# A helical minibinder against a Planctomycetota nucleotidyltransferase

The starting design was a 65-residue minibinder whose second helix lay across its target, a nucleotidyltransferase family protein from Planctomycetota. Every structure and effect described here was predicted by computation rather than measured.

Target sequence: MAANSLLELLAHVTQALEDTGAVYAVTGSVASSIHGEPVTSMDVDIVADLSADQGAKLARSVSGRLYADADMLRRAAIEHSMANLIDPASGYKVDISVLKQTPYHAQVLQRRVRIMHPDGKASFWVVSPEDTILMKLAWRKESRSQKQWANALSVARVQKNRLDWAYLRKWAGELGVEQDLDELMREAGV

Starting binder sequence: HDDDIDDEIRELKRKIEQLKKRIEEVKKKGKKGGNSKSARQEIDPLFLQILRVLYRLQQAEEEKN

Computed backbone of the complex, before any changes:
């Protein structure tokens, strides 16, 4: 089989997640590329509400193509941690973070948006533009990553008045990133 | 104007076709040159751009309704 593109890997894994019945959304640089400016990424990042049985089923569903350990995915689901799936043909990685049952995580999954795959046959879930910004700001609290800031800034600049600012301010406060959000908005000119 | 959203939808569809064509051209060059890693590095940004355009197209079609 020819080396897989990022998008083919994304389609394969999201279809496998759909087949388990898990609630999920693509996040990370894929989400910020969709809602803001495209950037190259070696990884696919996914957040999911995944049970242990769904994790094992996911691993079995993709094991013919990806390196995926059913016990690792079952454990990640139980512990609300992260597991990776590895495409040996390309070296790309899919990071699946199993969400804890928090009010914010419920909002992330509830607000996810559906996007058509370019082949016209499949679609998949992506975190909202607002949650792309919020998750980037929350993730960079310790690292102060300029890459994460730039990705969040691009979403703010592209989406502008389409963003739900009341939602953003509420959850930025809950996540402890309200000052970062204010700075981001000022720099974006919104 | 009344037709602004229709014009945007047409332009978005044209952009998608242009991006698909570019991807196929890069795939052909990568196969002939035997450098599939370099071709993927060119293709992946194009795929992400297609996803962005497809999402905007989806929004534009919903706004039209």
């Amino acid at each position: 089989m020819a080396a897989n593109s990022l998008l083919e890997l994304l389609a394969h894994v999201t279809q496998a997640l759909e087949d388990t019945g898990a609630v999920y959304a693509v996040t990370g640089s894929v989400a910020s590329s969709i809602h803001g400016e495209p950037v190259t990424s070696m990884d696919v990042d996914i957040v999911a509400d995944l049970s242990a049985d769904q994790g094992a089923k996911l691993a079995r569903s993709v094991s013919g193509r990806l390196y995926a350990d059913a016990d690792m995915l079952r454990r990640a689901a139980i512990e609300h941690s992260m597991a990776n799936l590895i495409d040996p043909a390309s070296g790309y990685k899919v990071d699946i973070s199993v969400l804890k049952q928090t009010p914010y995580h419920a909002q992330v999954l509830q607000r996810r948006v559906r996007i058509m795959h370019p082949d016209g046959k499949a679609s998949f879930w992506v975190v909202s533009p607002e949650d792309t910004i919020l998750m980037k700001l929350a993730w960079r609290k310790e690292s102060r990553s300029q890459k994460q800031w730039a990705n969040a800034l691009s979403v703010a600049r592209v989406q502008k008045n389409r963003l739900d600012w009341a939602y953003l301010r509420k959850w930025a406060g809950e996540l402890g990133v309200e000052q970062d959000l204010d700075e981001l908005m000022r720099e974006a000119g919104v | 104007h009344d037709d602004d959203i229709d014009d945007e939808i047409r332009e978005l569809k044209r952009k998608i076709e242009q991006l698909k064509k570019r991807i196929e051209e890069v795939k052909k060059k990568g196969k002939k040159g035997g450098n599939s890693k370099s071709a993927r590095q060119e293709i992946d940004p194009l795929f992400l751009q297609i996803l962005r355009v497809l999402y905007r197209l989806q929004q534009a079609e919903e706004e039209k309704n």

At one end of the interface, binder Asp44 hydrogen-bonded to the target's Leu6 backbone and Tyr92. In the middle, binder Leu48 and Leu51 met a largely nonpolar surface. Farther along, binder Tyr55 lay beside a target strand, whose backbone hydrogen-bonded to binder Gln58 at Arg114. Each mutant was built on the baseline, the best design up to that point, and compared with it.

## The ends of the interface and the first helix

The first mutation was binder Tyr55 to Ile. The tyrosine had rested against target Ile34, His35, Val113 and Ile115. The mutant's predicted binding fell short of the baseline's, and no reliable placement emerged. A short, branched side chain probably could not cover this patch as a flat ring did.

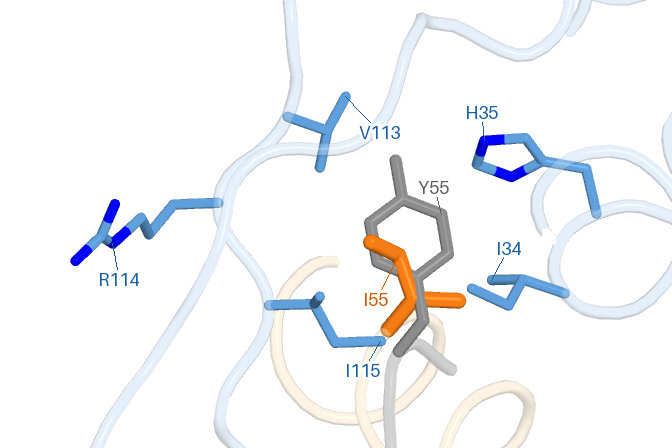
Binder Tyr55 to Ile near target Ile34, His35, Val113 and Ile115, with the old side chain gray, the new one orange and target residues blue. Throughout, dashed lines are the polar contacts of just the one model drawn; the discussion ignores those that don't recur across predictions.

Next, binder Lys20 to Tyr accompanied Asp44 to Glu. Lys20 had grazed target Pro118, while Asp44 had bonded to Leu6 and Tyr92. Modelled against the target, the pair brought a large loss in affinity and an uncertain binding geometry. Glutamate's extra carbon may have misplaced the hydrogen-bonding group, although Tyr20 could also have been responsible.

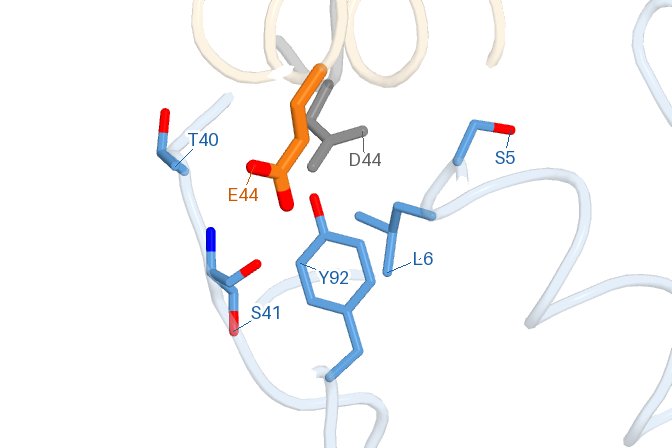
Binder Asp44 to Glu near target Ser5, Leu6 and Tyr92.

Binder Glu8, on the first helix and without lasting target contact, was changed to Gln. In silico, affinity was essentially unaltered. The glutamine also stayed clear of the target, so the charge here seemed to matter little.

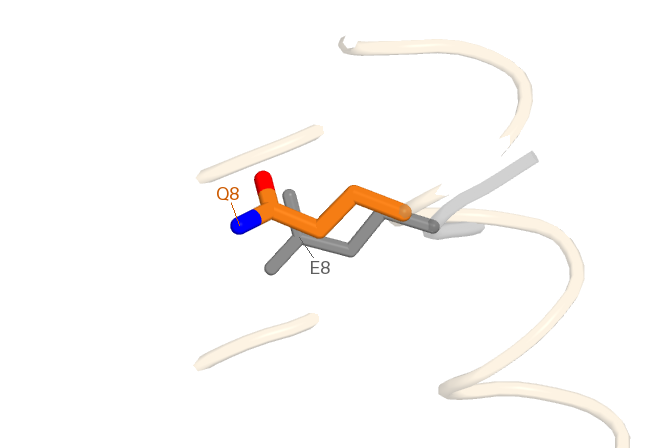
Binder Glu8 to Gln, with no target residue close enough to draw.

## The middle of the binding helix

One mutant combined binder Asp44 to Met, Leu48 to Met and Ile50 to Tyr. Besides Asp44's hydrogen bonds, this involved Leu48's packing against target Leu6 and Ser33, and Ile50's against Pro118. The predicted outcome was a less stable complex, which could not be positioned with confidence. Methionine cannot reproduce aspartate's hydrogen bonds, a plausible but unisolated cause.

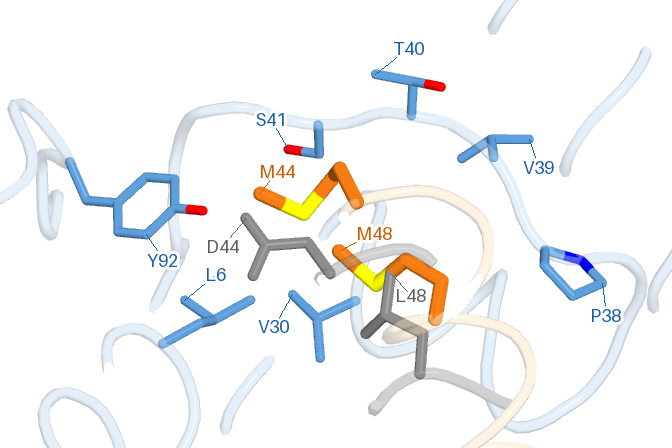
Binder Leu48 to Met and Asp44 to Met near target Leu6, Val30 and Tyr92.

Binder Ile50, the neighbor of target Pro118, was then changed alone to Gln. This mutant was predicted to bind better and became the baseline. Gln50 still leaned on Pro118, and binder Asp44 lost its packing against Tyr92 while keeping the hydrogen bond. These contacts did not explain the gain, though glutamine generally suits a helix better than isoleucine does.

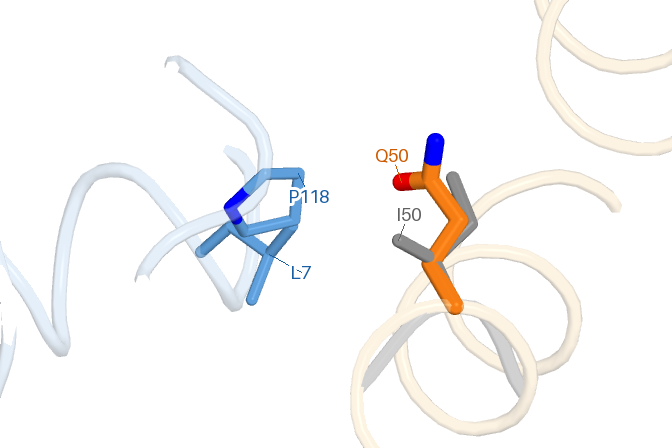
Binder Ile50 to Gln near target Leu7 and Pro118.

Binder Leu48 to Asp, Leu51 to Tyr and Glu63 to Gly followed together. Leu48 now touched target Leu6, Val30 and Ser33, Leu51 sat among Leu7, Ile34, Pro118 and Phe124, and Glu63 brushed Arg162. Computed binding was far below the baseline's, with no dependable arrangement of the chains. Burying a carboxylate on a nonpolar surface is costly, and the bulkier Tyr51 may have compounded the problem.

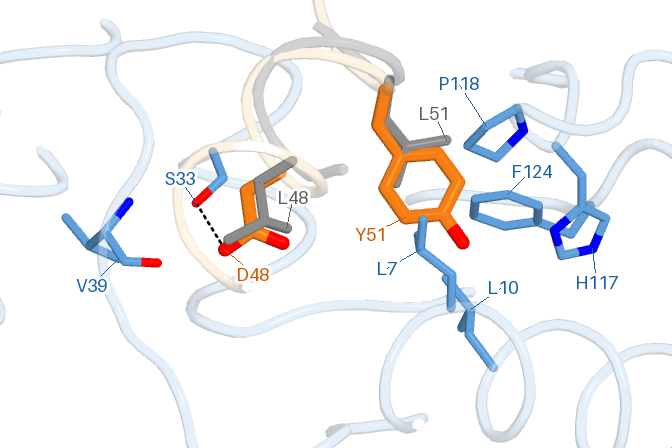
Binder Leu51 to Tyr and Leu48 to Asp near target Leu7, Ser33, Pro118 and Phe124.

Another mutant carried binder Phe47 to Trp, Leu48 to Tyr and Leu51 to Phe. Phe47 had lain against target Ser5 and Leu7, next to the two leucines' sites. The prediction was a large loss in affinity, and the docking remained unresolved. Enlarging three neighboring side chains probably crowded the interface.

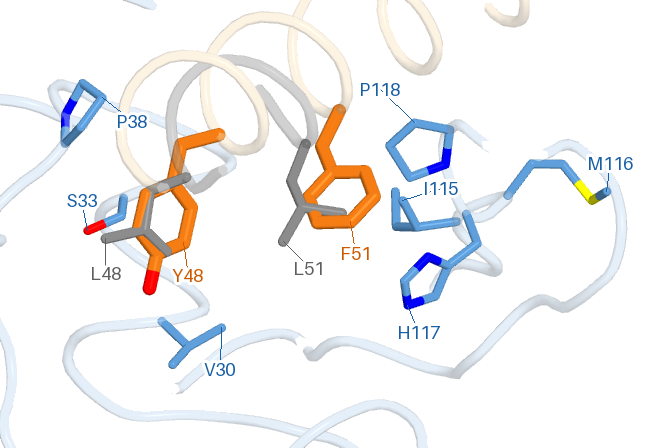
Binder Leu51 to Phe and Leu48 to Tyr near target Val30, Ser33, Ile115 and Pro118.

Binder Leu51 to Phe was also combined with Asp44 to Asn and Gln58 to Met, altering the central leucine and the residues bonded to target Leu6, Tyr92 and Arg114. In silico, these mutations lowered affinity. Asn44 preserved the aspartate's contacts, but Phe51 exchanged Pro118 for Ile115 and His117, and Met58 only skimmed Val113 and Arg114. The shifted packing or the missing Arg114 bond may have outweighed new contacts elsewhere, including a salt bridge from binder Lys20 to target Asp119.

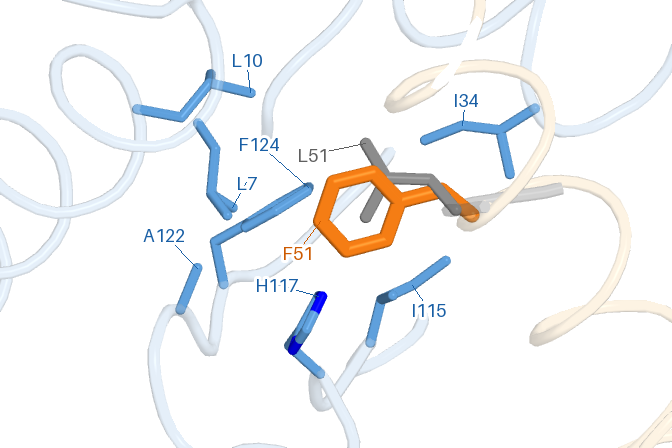
Binder Leu51 to Phe near target Leu7, Ile34, Ile115, His117 and Phe124.

Binder Gln49, which rested on target Pro38, was shortened to Asn. The modelled complex was about as stable as before. Asn49 still reached Pro38, which perhaps sufficed, although binder Arg40 lost contact with target Ser90 and Asp44 lost its bond to Leu6.

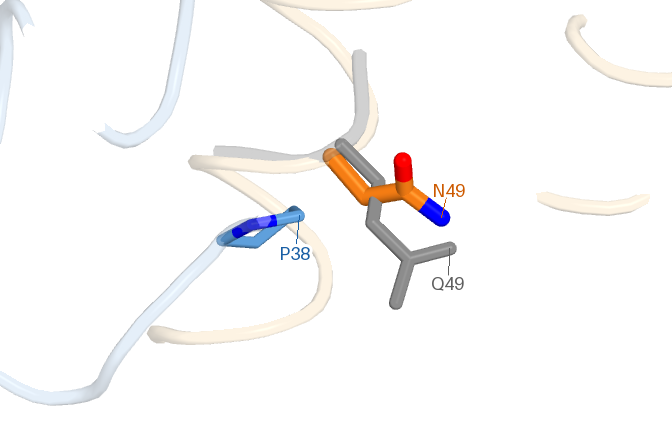
Binder Gln49 to Asn beside target Pro38.

Binder Leu48 to Trp was paired with Leu54 to Tyr. The former leucine had packed against target Leu6, Val30 and Ser33, the latter against Pro118. This mutant was expected to bind less well. Tyr54 stayed on Pro118, while Trp48 reached Leu7 and Leu10 and left Ser33. Binder Leu51 moved from Leu7 and Ile34 toward Ile115 and His117, and Gln50 lost Pro118, suggesting that the added bulk displaced the helix.

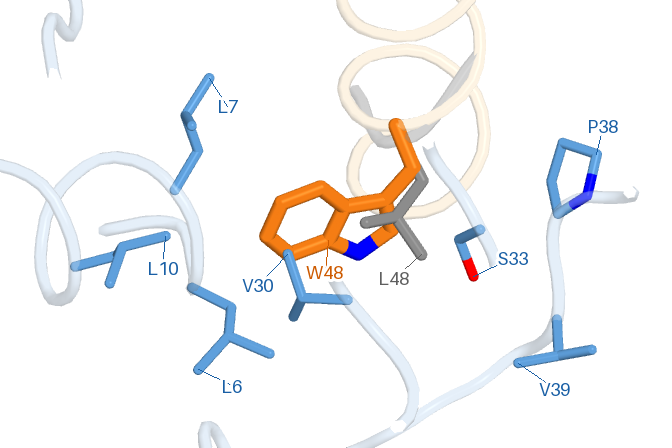
Binder Leu48 to Trp near target Leu6, Leu7, Leu10 and Val30.

Binder Leu51 to Tyr was then tested alone, in the pocket of target Leu7, Ile34, Pro118 and Phe124. Its predicted binding trailed the baseline's. The ring kept those partners and added Ile115, Met116 and His117. However, binder Lys-free contacts nearby suffered: Arg52 traded Pro38 for Val158, Tyr55 left Ile34, and Gln58 lost its Arg114 bond. The larger residue apparently gained contacts at its neighbors' expense.

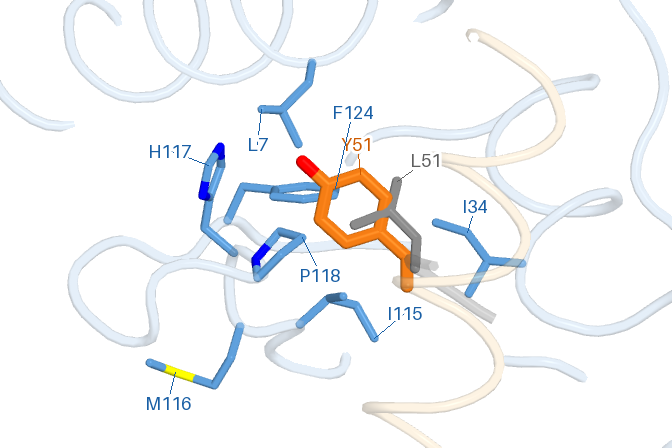
Binder Leu51 to Tyr near target Leu7, Ile34, Ile115, Pro118 and Phe124.

## The target's amino terminus and the Pro38 loop

Binder Phe47 to Glu came with Arg52 to Lys. Phe47 had covered target Ser5 and Leu7, while Arg52 packed on Ile34 and Pro38, bonded to the Gly36 backbone and formed a salt bridge with Glu37. The calculation indicated a gain in affinity, and both mutations entered the baseline. Lys52 retained the arginine's interactions, and Glu47 hydrogen-bonded to Ser5 while still touching Leu7. Giving the serine a polar partner may have helped, but neither mutation was tested alone.

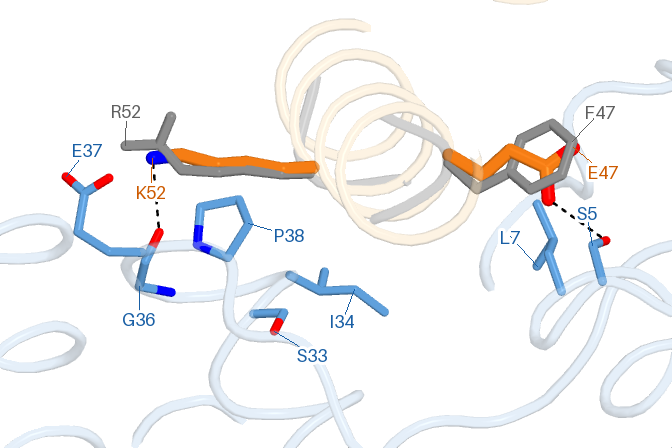
Binder Arg52 to Lys and Phe47 to Glu near target Ser5, Leu7, Gly36, Glu37 and Pro38.

The next mutations were binder Glu24 to Ala, Pro45 to Leu and Gln49 to Tyr. Glu24 had no persistent partner, Pro45 touched target Thr40, and Gln49 touched Pro38. In silico, the combination raised affinity, and all three were carried forward. Leu45 spread across Pro38, Val39 and Thr40, Tyr49 kept Pro38 and hydrogen-bonded to Glu37, and Ala24 remained out of contact. Fuller coverage of the loop was a likely reason, and removing a proline may also have steadied the helix.

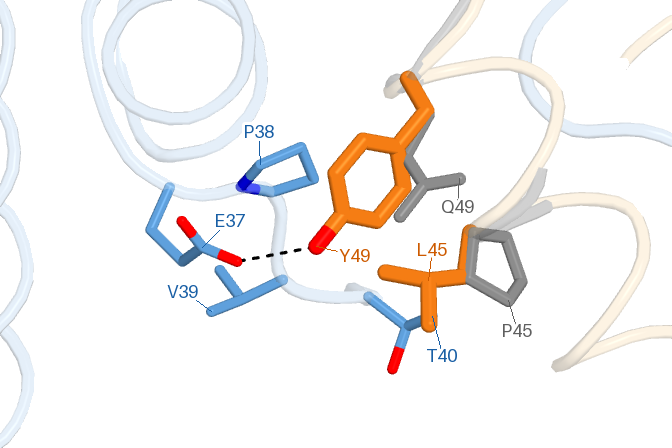
Binder Pro45 to Leu and Gln49 to Tyr beside target Glu37, Pro38, Val39 and Thr40.

## The rim and the strand-side patch

Binder Glu8 to Gln, Lys13 to Glu and Gln41 to Glu were made together. Only Gln41 had approached the target, brushing Thr40. The predicted stability of the complex was about unchanged, so the baseline stood. The new side chains remained peripheral, which probably explained the tolerance, although binder Arg40 gained a bond to the target's Ser90 backbone.

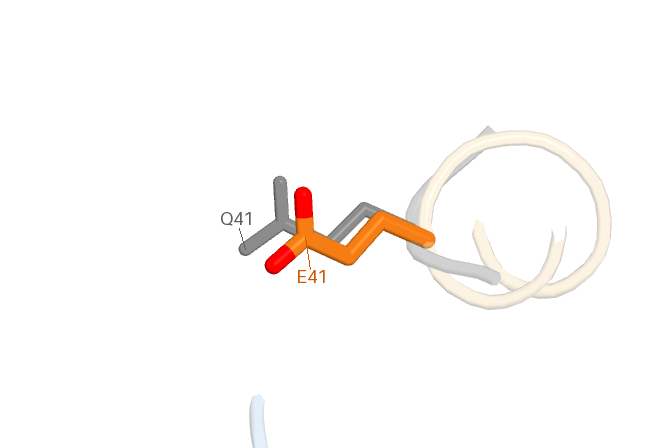
Binder Gln41 to Glu, with no target residue close enough to draw.

Binder Arg40 to Glu, Gln41 to Val and Tyr55 to Phe altered residues that had met target Tyr92, Thr40 and the patch around Ile115, respectively. This mutant was predicted to bind about as well as the baseline and was not adopted. Glu40 barely reached target Asn4, and Val41 still grazed Thr40. Phe55 kept all of the tyrosine's partners, suggesting that the ring mattered more than the hydroxyl.

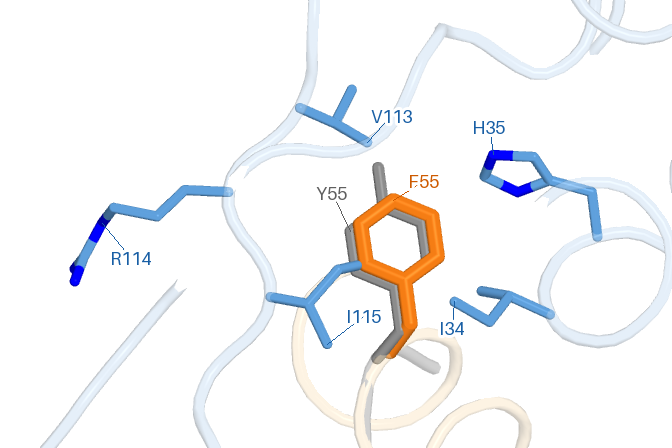
Binder Tyr55 to Phe near target Ile34, His35, Val113 and Ile115.

## The interface as a whole

The best design carried Glu24 to Ala, Pro45 to Leu, Phe47 to Glu, Gln49 to Tyr, Ile50 to Gln and Arg52 to Lys. Its interface was modelled confidently, and its predicted binding was far better than the starting design's.

Final binder sequence: HDDDIDDEIRELKRKIEQLKKRIAEVKKKGKKGGNSKSARQEIDLLELYQLKVLYRLQQAEEEKN

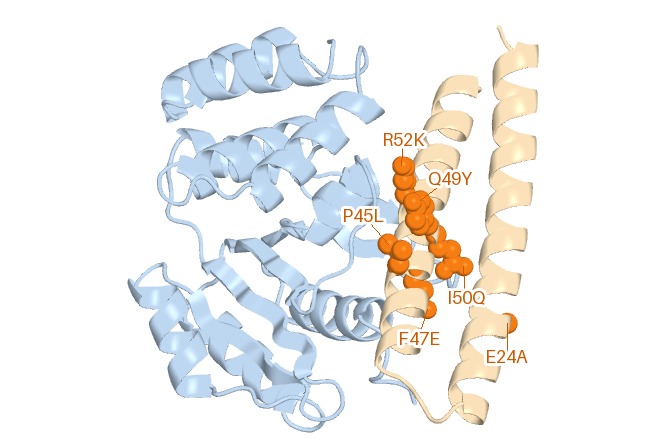
The final complex, with the target pale blue, the binder pale orange and side chains that differ from the start as orange spheres.

The predictions favored a core of moderate size, with binder Leu48 against target Val30 and Ser33, and Leu51 among Leu7, Ile34, Pro118 and Phe124. They also favored an aromatic ring at binder position 55, and retaining Asp44 and Gln58 as hydrogen-bonding anchors, although neither anchor was changed alone.

Around that core, the preferred binder residues were Gln50 beside target Pro118 and, as parts of combinations, Glu47 at Ser5 and Leu45, Tyr49 and Lys52 along the loop from Gly36 to Thr40. Binder positions 8, 13, 40 and 41 appeared tolerant. The predictions argued against Ile at 55 and Tyr at 51 and, less directly, against Phe at 51, bulk or charge at 48, and longer side chains at 44.